Interviewer: The target is the bacterial protein RmoA: MAETVYQARRRFYLLRFRRSRNPDTLEKMYESMRDRGQVPPEDTAAFEAAADHRRAELASGRIWDKIPPHVWQYVK

The starting nanobody, numbered sequentially along its chain, is: QLQLVESGGGLVQAGGSLRLSCTASGSPFSMGWFRQGPGKEREFVAVILIGSGRTNYVDSVKGRFTISRDNAKNTLYLQMNSLKSEDTAVYYCAAISRSSFTYRYWGKGTRVTVSS

Co-folded model of the target and the binder:
């Protein structure tokens, strides 16, 4: 469960969330995966971080490899 | 950077209870517990998301372990009940900070030994 495993799982979920084109679609996808047992418990932090990453991308209108600190203001 | 210090490990008989603590500096996005048993890889035990308070557990500890956090003390807890010999491990506190959002920080670990 090293840092590389976390980063790989985070990227895995982020790439899925990037199929969403707007916040409503993102949240439906997030809720579906969360509620249908599609996220192993060990992936919880990676899954949530990936969702926040995509929320920041949609709110800023841009794809980011790393979310800049000022962009995090758009994510509650 | 986050600094993490675990405590509360020890020797306990099977069926017993133990409470681990982890004091964190800073403002983590999430905190959790991992463990490494003899001859095994480090494995996930439990996680709490600081903002929502949402928790999750590996199946083998559900119903026996409870993760919680005291926001005032910036302290993470793991209440471990109905302990079994397979719970014997070094337990590690871990955290992720939003300011470093992809990095995971680790404590040094605290040893738990469950005797039968």
């Amino acid at each position: 469960m090293a840092e590389t495993v976390y980063q790989a799982r985070r990227r895995f979920y982020l790439l899925r969330f990037r199929r969403s084109r707007n916040p409503d679609t993102l949240e439906k996808m997030y809720e579906s995966m969360r509620d249908r047992g599609q996220v192993p418990p060990e992936d919880t932090a990676a899954f949530e971080a990936a969702a926040d990453h995509r929320r920041a991308e949609l709110a800023s209108g841009r794809i980011w490899d790393k979310i800049p600190p000022h962009v995090w203001q758009y994510v509650k | 950077q986050l600094q993490l210090v675990e405590s509360g490990g020890g020797l306990v008989q099977a069926g017993g209870s133990l409470r681990l603590s982890c004091t964190a500096s800073g403002s983590p996005f999430s905190m959790g517990w991992f463990r490494q048993g003899p001859g095994k890889e480090r494995e996930f035990v439990a996680v709490i998301l600081i903002g929502s308070g949402r928790t999750n557990y590996v199946d083998s500890v559900k119903g026996r372990f409870t993760i919680s956090r005291d926001n005032a003390k910036n302290t993470l807890y793991l209440q471990m009940n109905s302990l079994k010999s397979e719970d014997t491990a070094v337990y590690y506190c871990a955290a992720i900070s939003r300011s470093s959002f992809t990095y995971r920080y680790w404590g040094k670990g605290t040893r738990v030994t469950v005797s039968s």

Designer: The structures and binding effects here are computed rather than measured, so take them as a prediction model's plausible guesses.

Interviewer: What does V47N do in the binder?

Designer: It gives a large predicted loss. V47 rests against the target's T44, and with asparagine the binder has no reliable placement. A polar amide is probably a poor substitute for valine's small, nonpolar surface there.

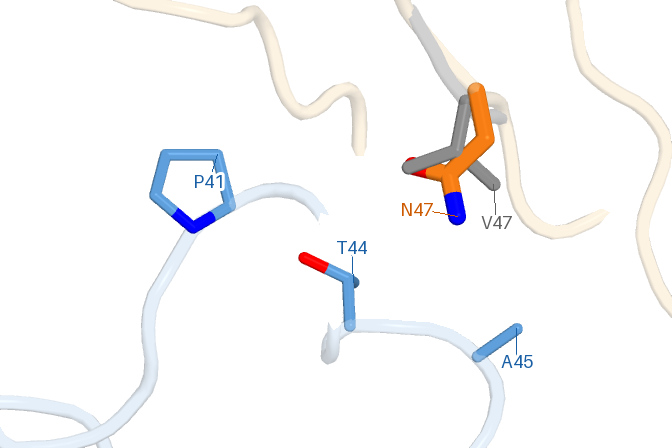
V47N near target P41, T44 and A45, with the old side chain gray, the new one orange and target residues blue. In every panel, a dashed line is a polar contact in that particular model; a bond that most other predictions lack is treated as absent in the text.

Interviewer: How about F101L together with R104Q?

Designer: That is a predicted gain, and this variant becomes the parent, the design we build on. F101 touches target R10 and W72, while leucine keeps only R10. R104 lies against target Y6, while glutamine has no steady partner. Those lost contacts don't explain the gain, and neither mutation can take the credit alone.

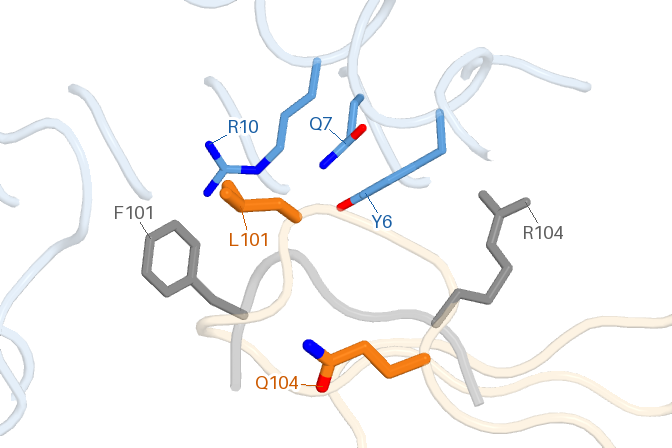
F101L and R104Q with target Y6, Q7 and R10.

Interviewer: What happens with L49N and T102I?

Designer: A large loss is predicted, so the parent stays. Its L49 packs against target E48 and its T102 against target Q7, but the variant cannot be placed with confidence. One mutation removes nonpolar surface and the other trades a hydroxyl for bulk. Either could be responsible.

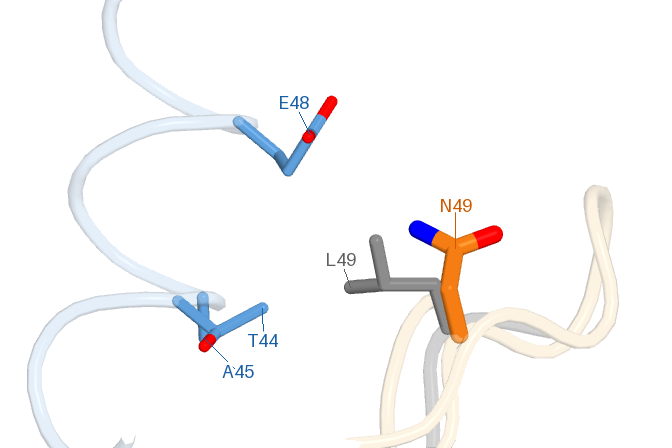
L49N with target T44, A45 and E48.

Interviewer: And N56R with S99A?

Designer: The pair brings a large predicted loss. N56 sits against target P41 and hydrogen-bonds to T44. In the variant the binder docks differently, with arginine forming a salt bridge to target E48 but also approaching the positive charge of target R55. S99A gives up only a glancing contact with target W72. I suspect position 56, though this variant doesn't isolate it.

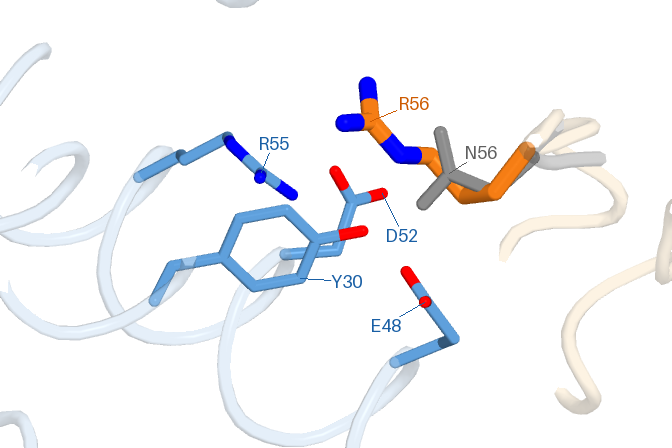
N56R with target Y30, E48, D52 and R55.

Interviewer: How does S100Y fare?

Designer: It produces a predicted gain and is carried forward. Serine only grazes target Y6 and R10, whereas tyrosine packs against K66 in a target loop and hydrogen-bonds to it. Its longer reach plausibly helps. Neighbouring contacts change too: binder L101 gains a backbone hydrogen bond to target Y6 and trades R10 for W72, and binder Q104 meets Y6. Meanwhile, binder R98 and Y103 lose their contacts with target W72 and Y6, respectively.

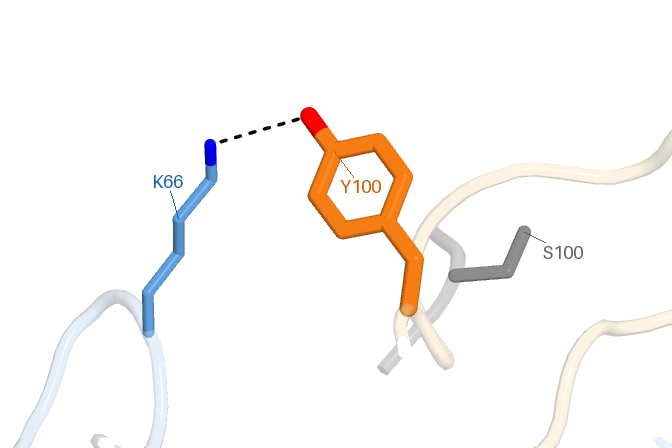
S100Y with target K66.

Interviewer: What is the result for N56F?

Designer: A large predicted loss, with no dependable binding pose. Phenylalanine might in principle cover target P41, but its ring cannot reproduce asparagine's hydrogen bond to target T44, and it may be too bulky.

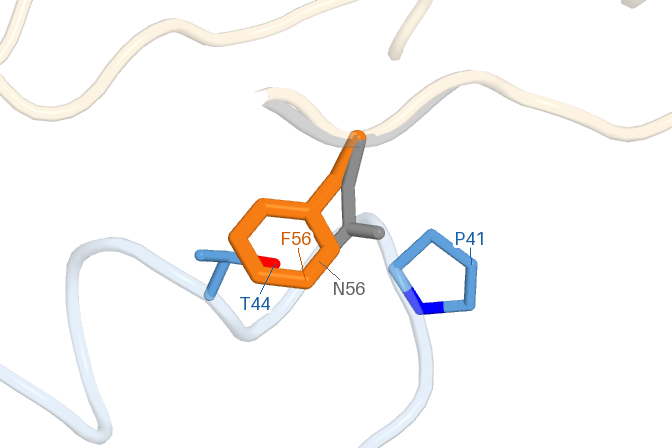
N56F with target P41 and T44.

Interviewer: What about L49K?

Designer: The prediction is a large loss. In this parent, leucine lies against target T44 and E48, and with lysine no convincing complex emerges. A positive charge near glutamate sounds attractive, but threonine and glutamate also present carbon surfaces, and leucine's fit against those seems to matter more.

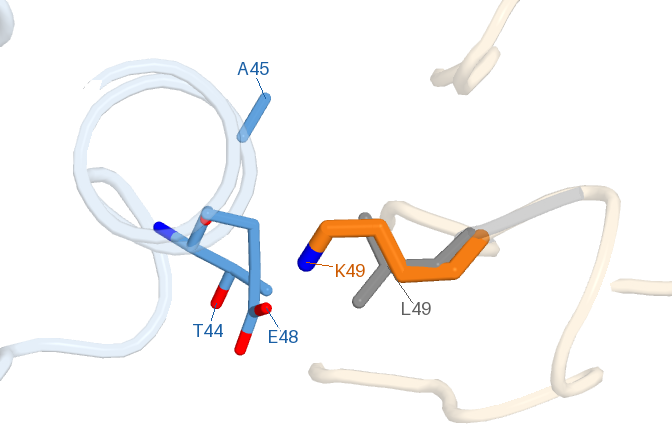
L49K with target T44, A45 and E48.

Interviewer: Where does L101S come out?

Designer: As a predicted gain, making it the new parent. Leucine packs against target A49 and W72, with a backbone hydrogen bond to Y6. Serine gives up the packing, keeps that bond, and adds both backbone and side-chain hydrogen bonds to target R10. Binder R98 also regains target W72. A small polar residue probably lets this loop settle where it can accept hydrogen bonds from R10.

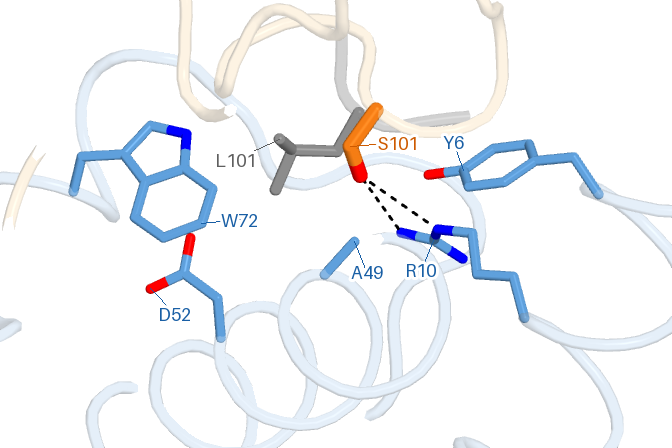
L101S with target Y6, R10, A49, D52 and W72.

Interviewer: Suppose R54N is combined with S101Y.

Designer: Together they give a predicted loss. R54 lies against target R34 and forms a salt bridge with E48, and asparagine does neither. Tyrosine at 101 keeps the backbone bond to target Y6, but replaces the R10 hydrogen bonds with packing against R10 and W72. Binder F29 also loses target D52. Both mutations remove polar interactions, so both may contribute.

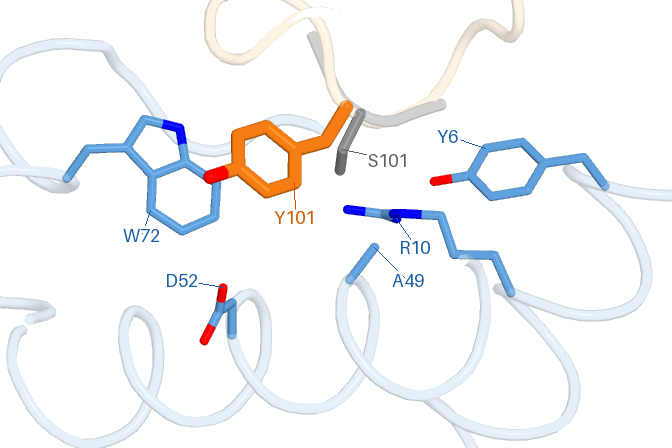
S101Y with target Y6, R10, A49, D52 and W72.

Interviewer: What does R98L do?

Designer: It causes a large predicted loss. R98 forms a salt bridge with target D52 and leans on W72, and with leucine the pose becomes uncertain. Leucine can offer a tryptophan some nonpolar surface, but it has no charge to pair with the aspartate.

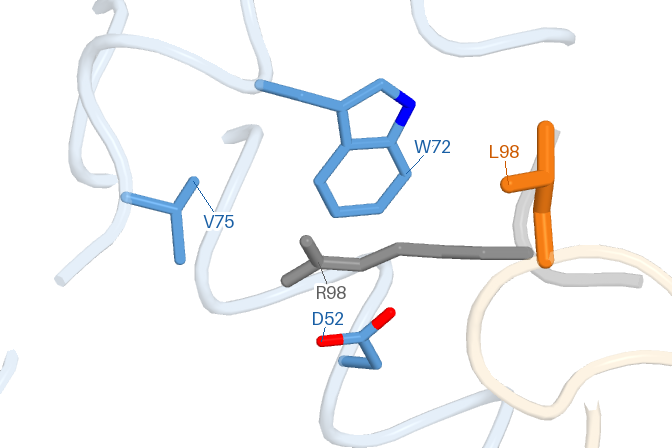
R98L with target D52, W72 and V75.

Interviewer: And F29R?

Designer: That is a large predicted loss as well. The phenylalanine ring lies across E48, A49 and D52 on a target helix, and the arginine variant finds no reliable placement. Despite its two acidic residues, this patch appears to favor a flat nonpolar ring over a flexible positive side chain.

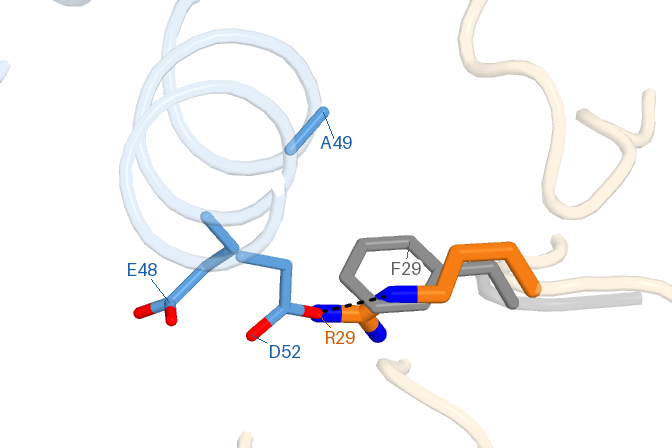
F29R with target E48, A49 and D52.

Interviewer: How do F29Y and Q104R compare with the parent?

Designer: They show a large predicted loss, and the binder shifts. Tyrosine keeps target A49 but loses E48 and D52. Where Q104 packs against target Y6, arginine only brushes Y6 and A45, and binder L49 comes away from target T44. The added hydroxyl may be hard to accommodate, but its effect can't be separated from that of restoring arginine at 104.

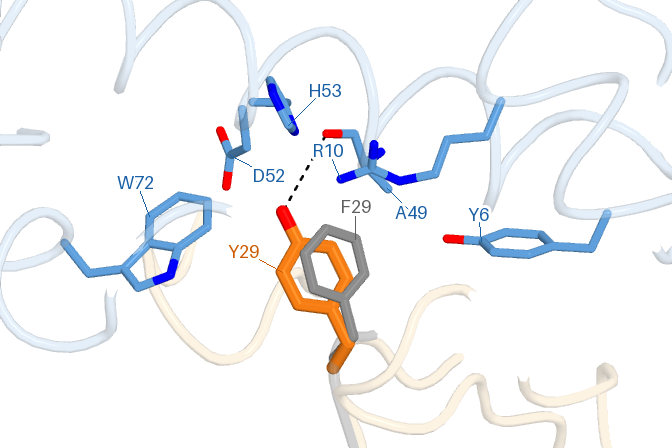
F29Y with target Y6, R10, A49, D52, H53 and W72.

Interviewer: What is the outcome of R98F?

Designer: A large loss is predicted, and the binder has no well-defined position. An aromatic ring could in principle stack on target W72, but that apparently doesn't replace arginine's combination of W72 packing and a salt bridge to D52.

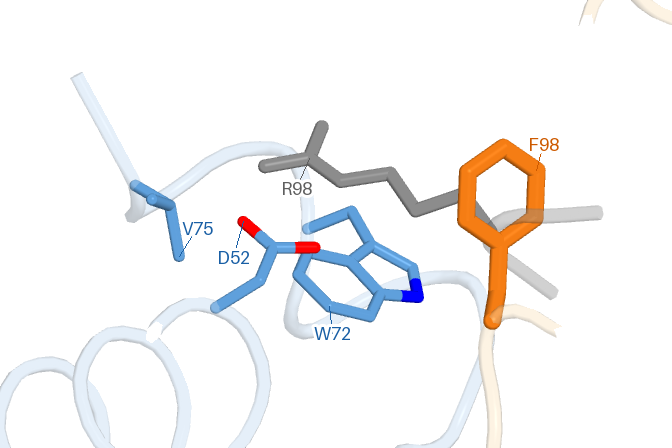
R98F with target D52, W72 and V75.

Interviewer: How about N56H?

Designer: It leads to a large predicted loss. Histidine holds neither target P41 nor T44, the pose moves, and binder F29 loses target A49. Histidine can form hydrogen bonds, so polarity alone seems insufficient. Taken with the arginine and phenylalanine variants, this suggests that asparagine's size and geometry matter.

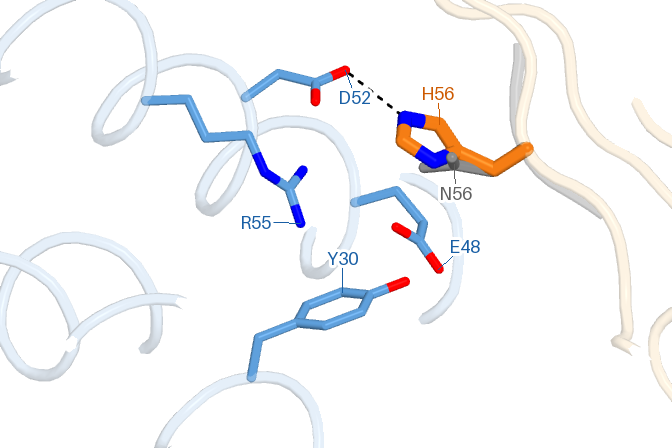
N56H with target Y30, E48, D52 and R55.

Interviewer: What happens with R98S?

Designer: The predicted loss is large. Serine reaches neither target D52 nor W72. Binder F29 and L49 pick up target A45, and the backbone of binder S99 bonds to target R10. However, F29 loses target D52, and binder S101 loses its bonds to R10. The new contacts apparently don't compensate, and R98 may help hold the surrounding interface in register.

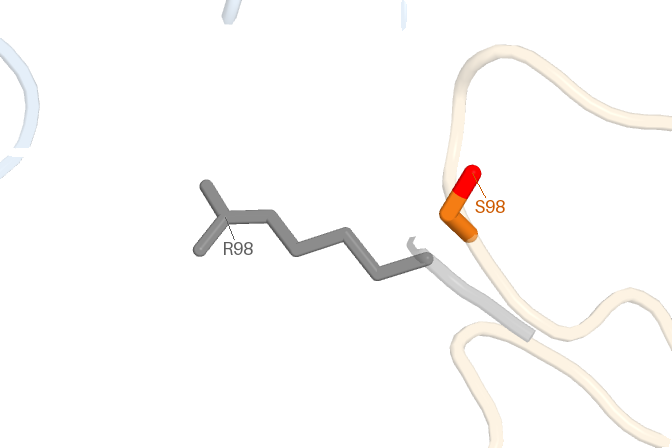
R98S, with no target residue close enough to be drawn.

Interviewer: And R98G paired with S101L?

Designer: That gives a large predicted loss and no trustworthy pose. Glycine removes the side chain that engages target D52 and W72, and may loosen the loop. Leucine removes the hydroxyl that bonds to target R10. The single mutations at these positions suggest both are unfavorable, though their shares here are unknown.

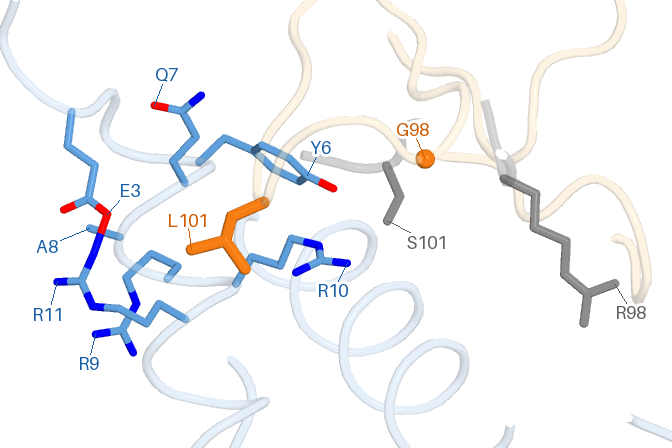
R98G and S101L with nearby target residues including Y6, Q7 and R10.

Interviewer: What does L49Y give?

Designer: A large predicted loss. Leucine's fit against target T44 and E48 gives way to an uncertain placement. Tyrosine has plenty of nonpolar surface, but is longer and more rigid. Alongside the asparagine and lysine variants, that points to a preference for a medium-sized aliphatic side chain.

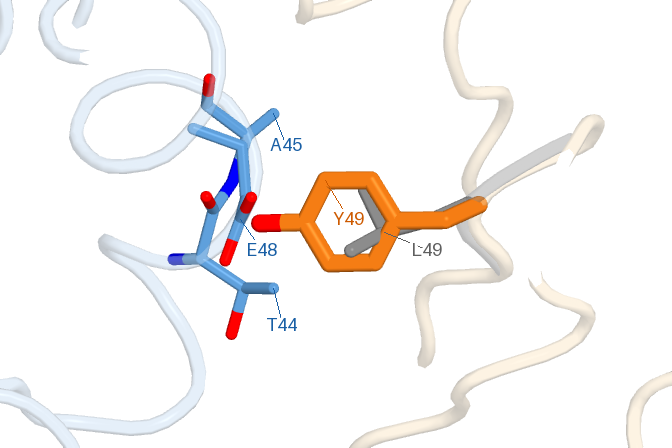
L49Y with target T44, A45 and E48.

Interviewer: Which design ranks best overall?

Designer: The one carrying S100Y, F101S and R104Q, with position 101 reached by way of leucine. It shows a large predicted gain over the start and a confidently modelled interface. Its sequence is: QLQLVESGGGLVQAGGSLRLSCTASGSPFSMGWFRQGPGKEREFVAVILIGSGRTNYVDSVKGRFTISRDNAKNTLYLQMNSLKSEDTAVYYCAAISRSYSTYQYWGKGTRVTVSS

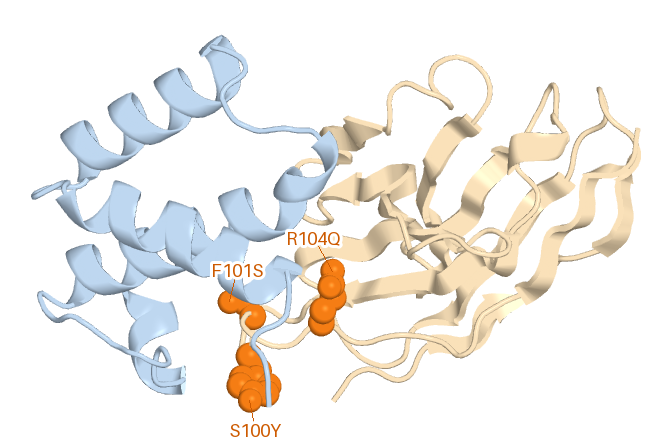
The whole final complex, with the target pale blue, the binder pale orange and the side chains that differ from the start as orange spheres.

Interviewer: So what does this target want from a binder?

Designer: Along the target's helical stretch from P41 to D52, the predictions favor closely fitting nonpolar binder residues: F29 against target E48, A49 and D52, V47 against T44, and L49 against T44 and E48. They also favor a compact amide at binder position 56, hydrogen-bonded to target T44, and arginine at 98, spanning target D52 and W72. Binder R54 pairs with target E48, although its contribution is never isolated. Binder F44 covers target P41 and E42, and binder I96 meets target Y6, but no variant probes either.

Elsewhere, they favor tyrosine at binder position 100, which in the final model packs against target K66 without the earlier hydrogen bond, and a small polar serine at 101, bonded to target Y6 and R10. Binder T102 adds a backbone bond to target Q7 and rests on R10, while binder Q104 lies against target Y6.

The predictions argue against polar or charged replacements at binder positions 29, 47 and 49, bulkier side chains at 49 or 56, and giving up arginine at 98. A nearby acidic residue on the target is not enough reason to replace a well-packed side chain with a positive one.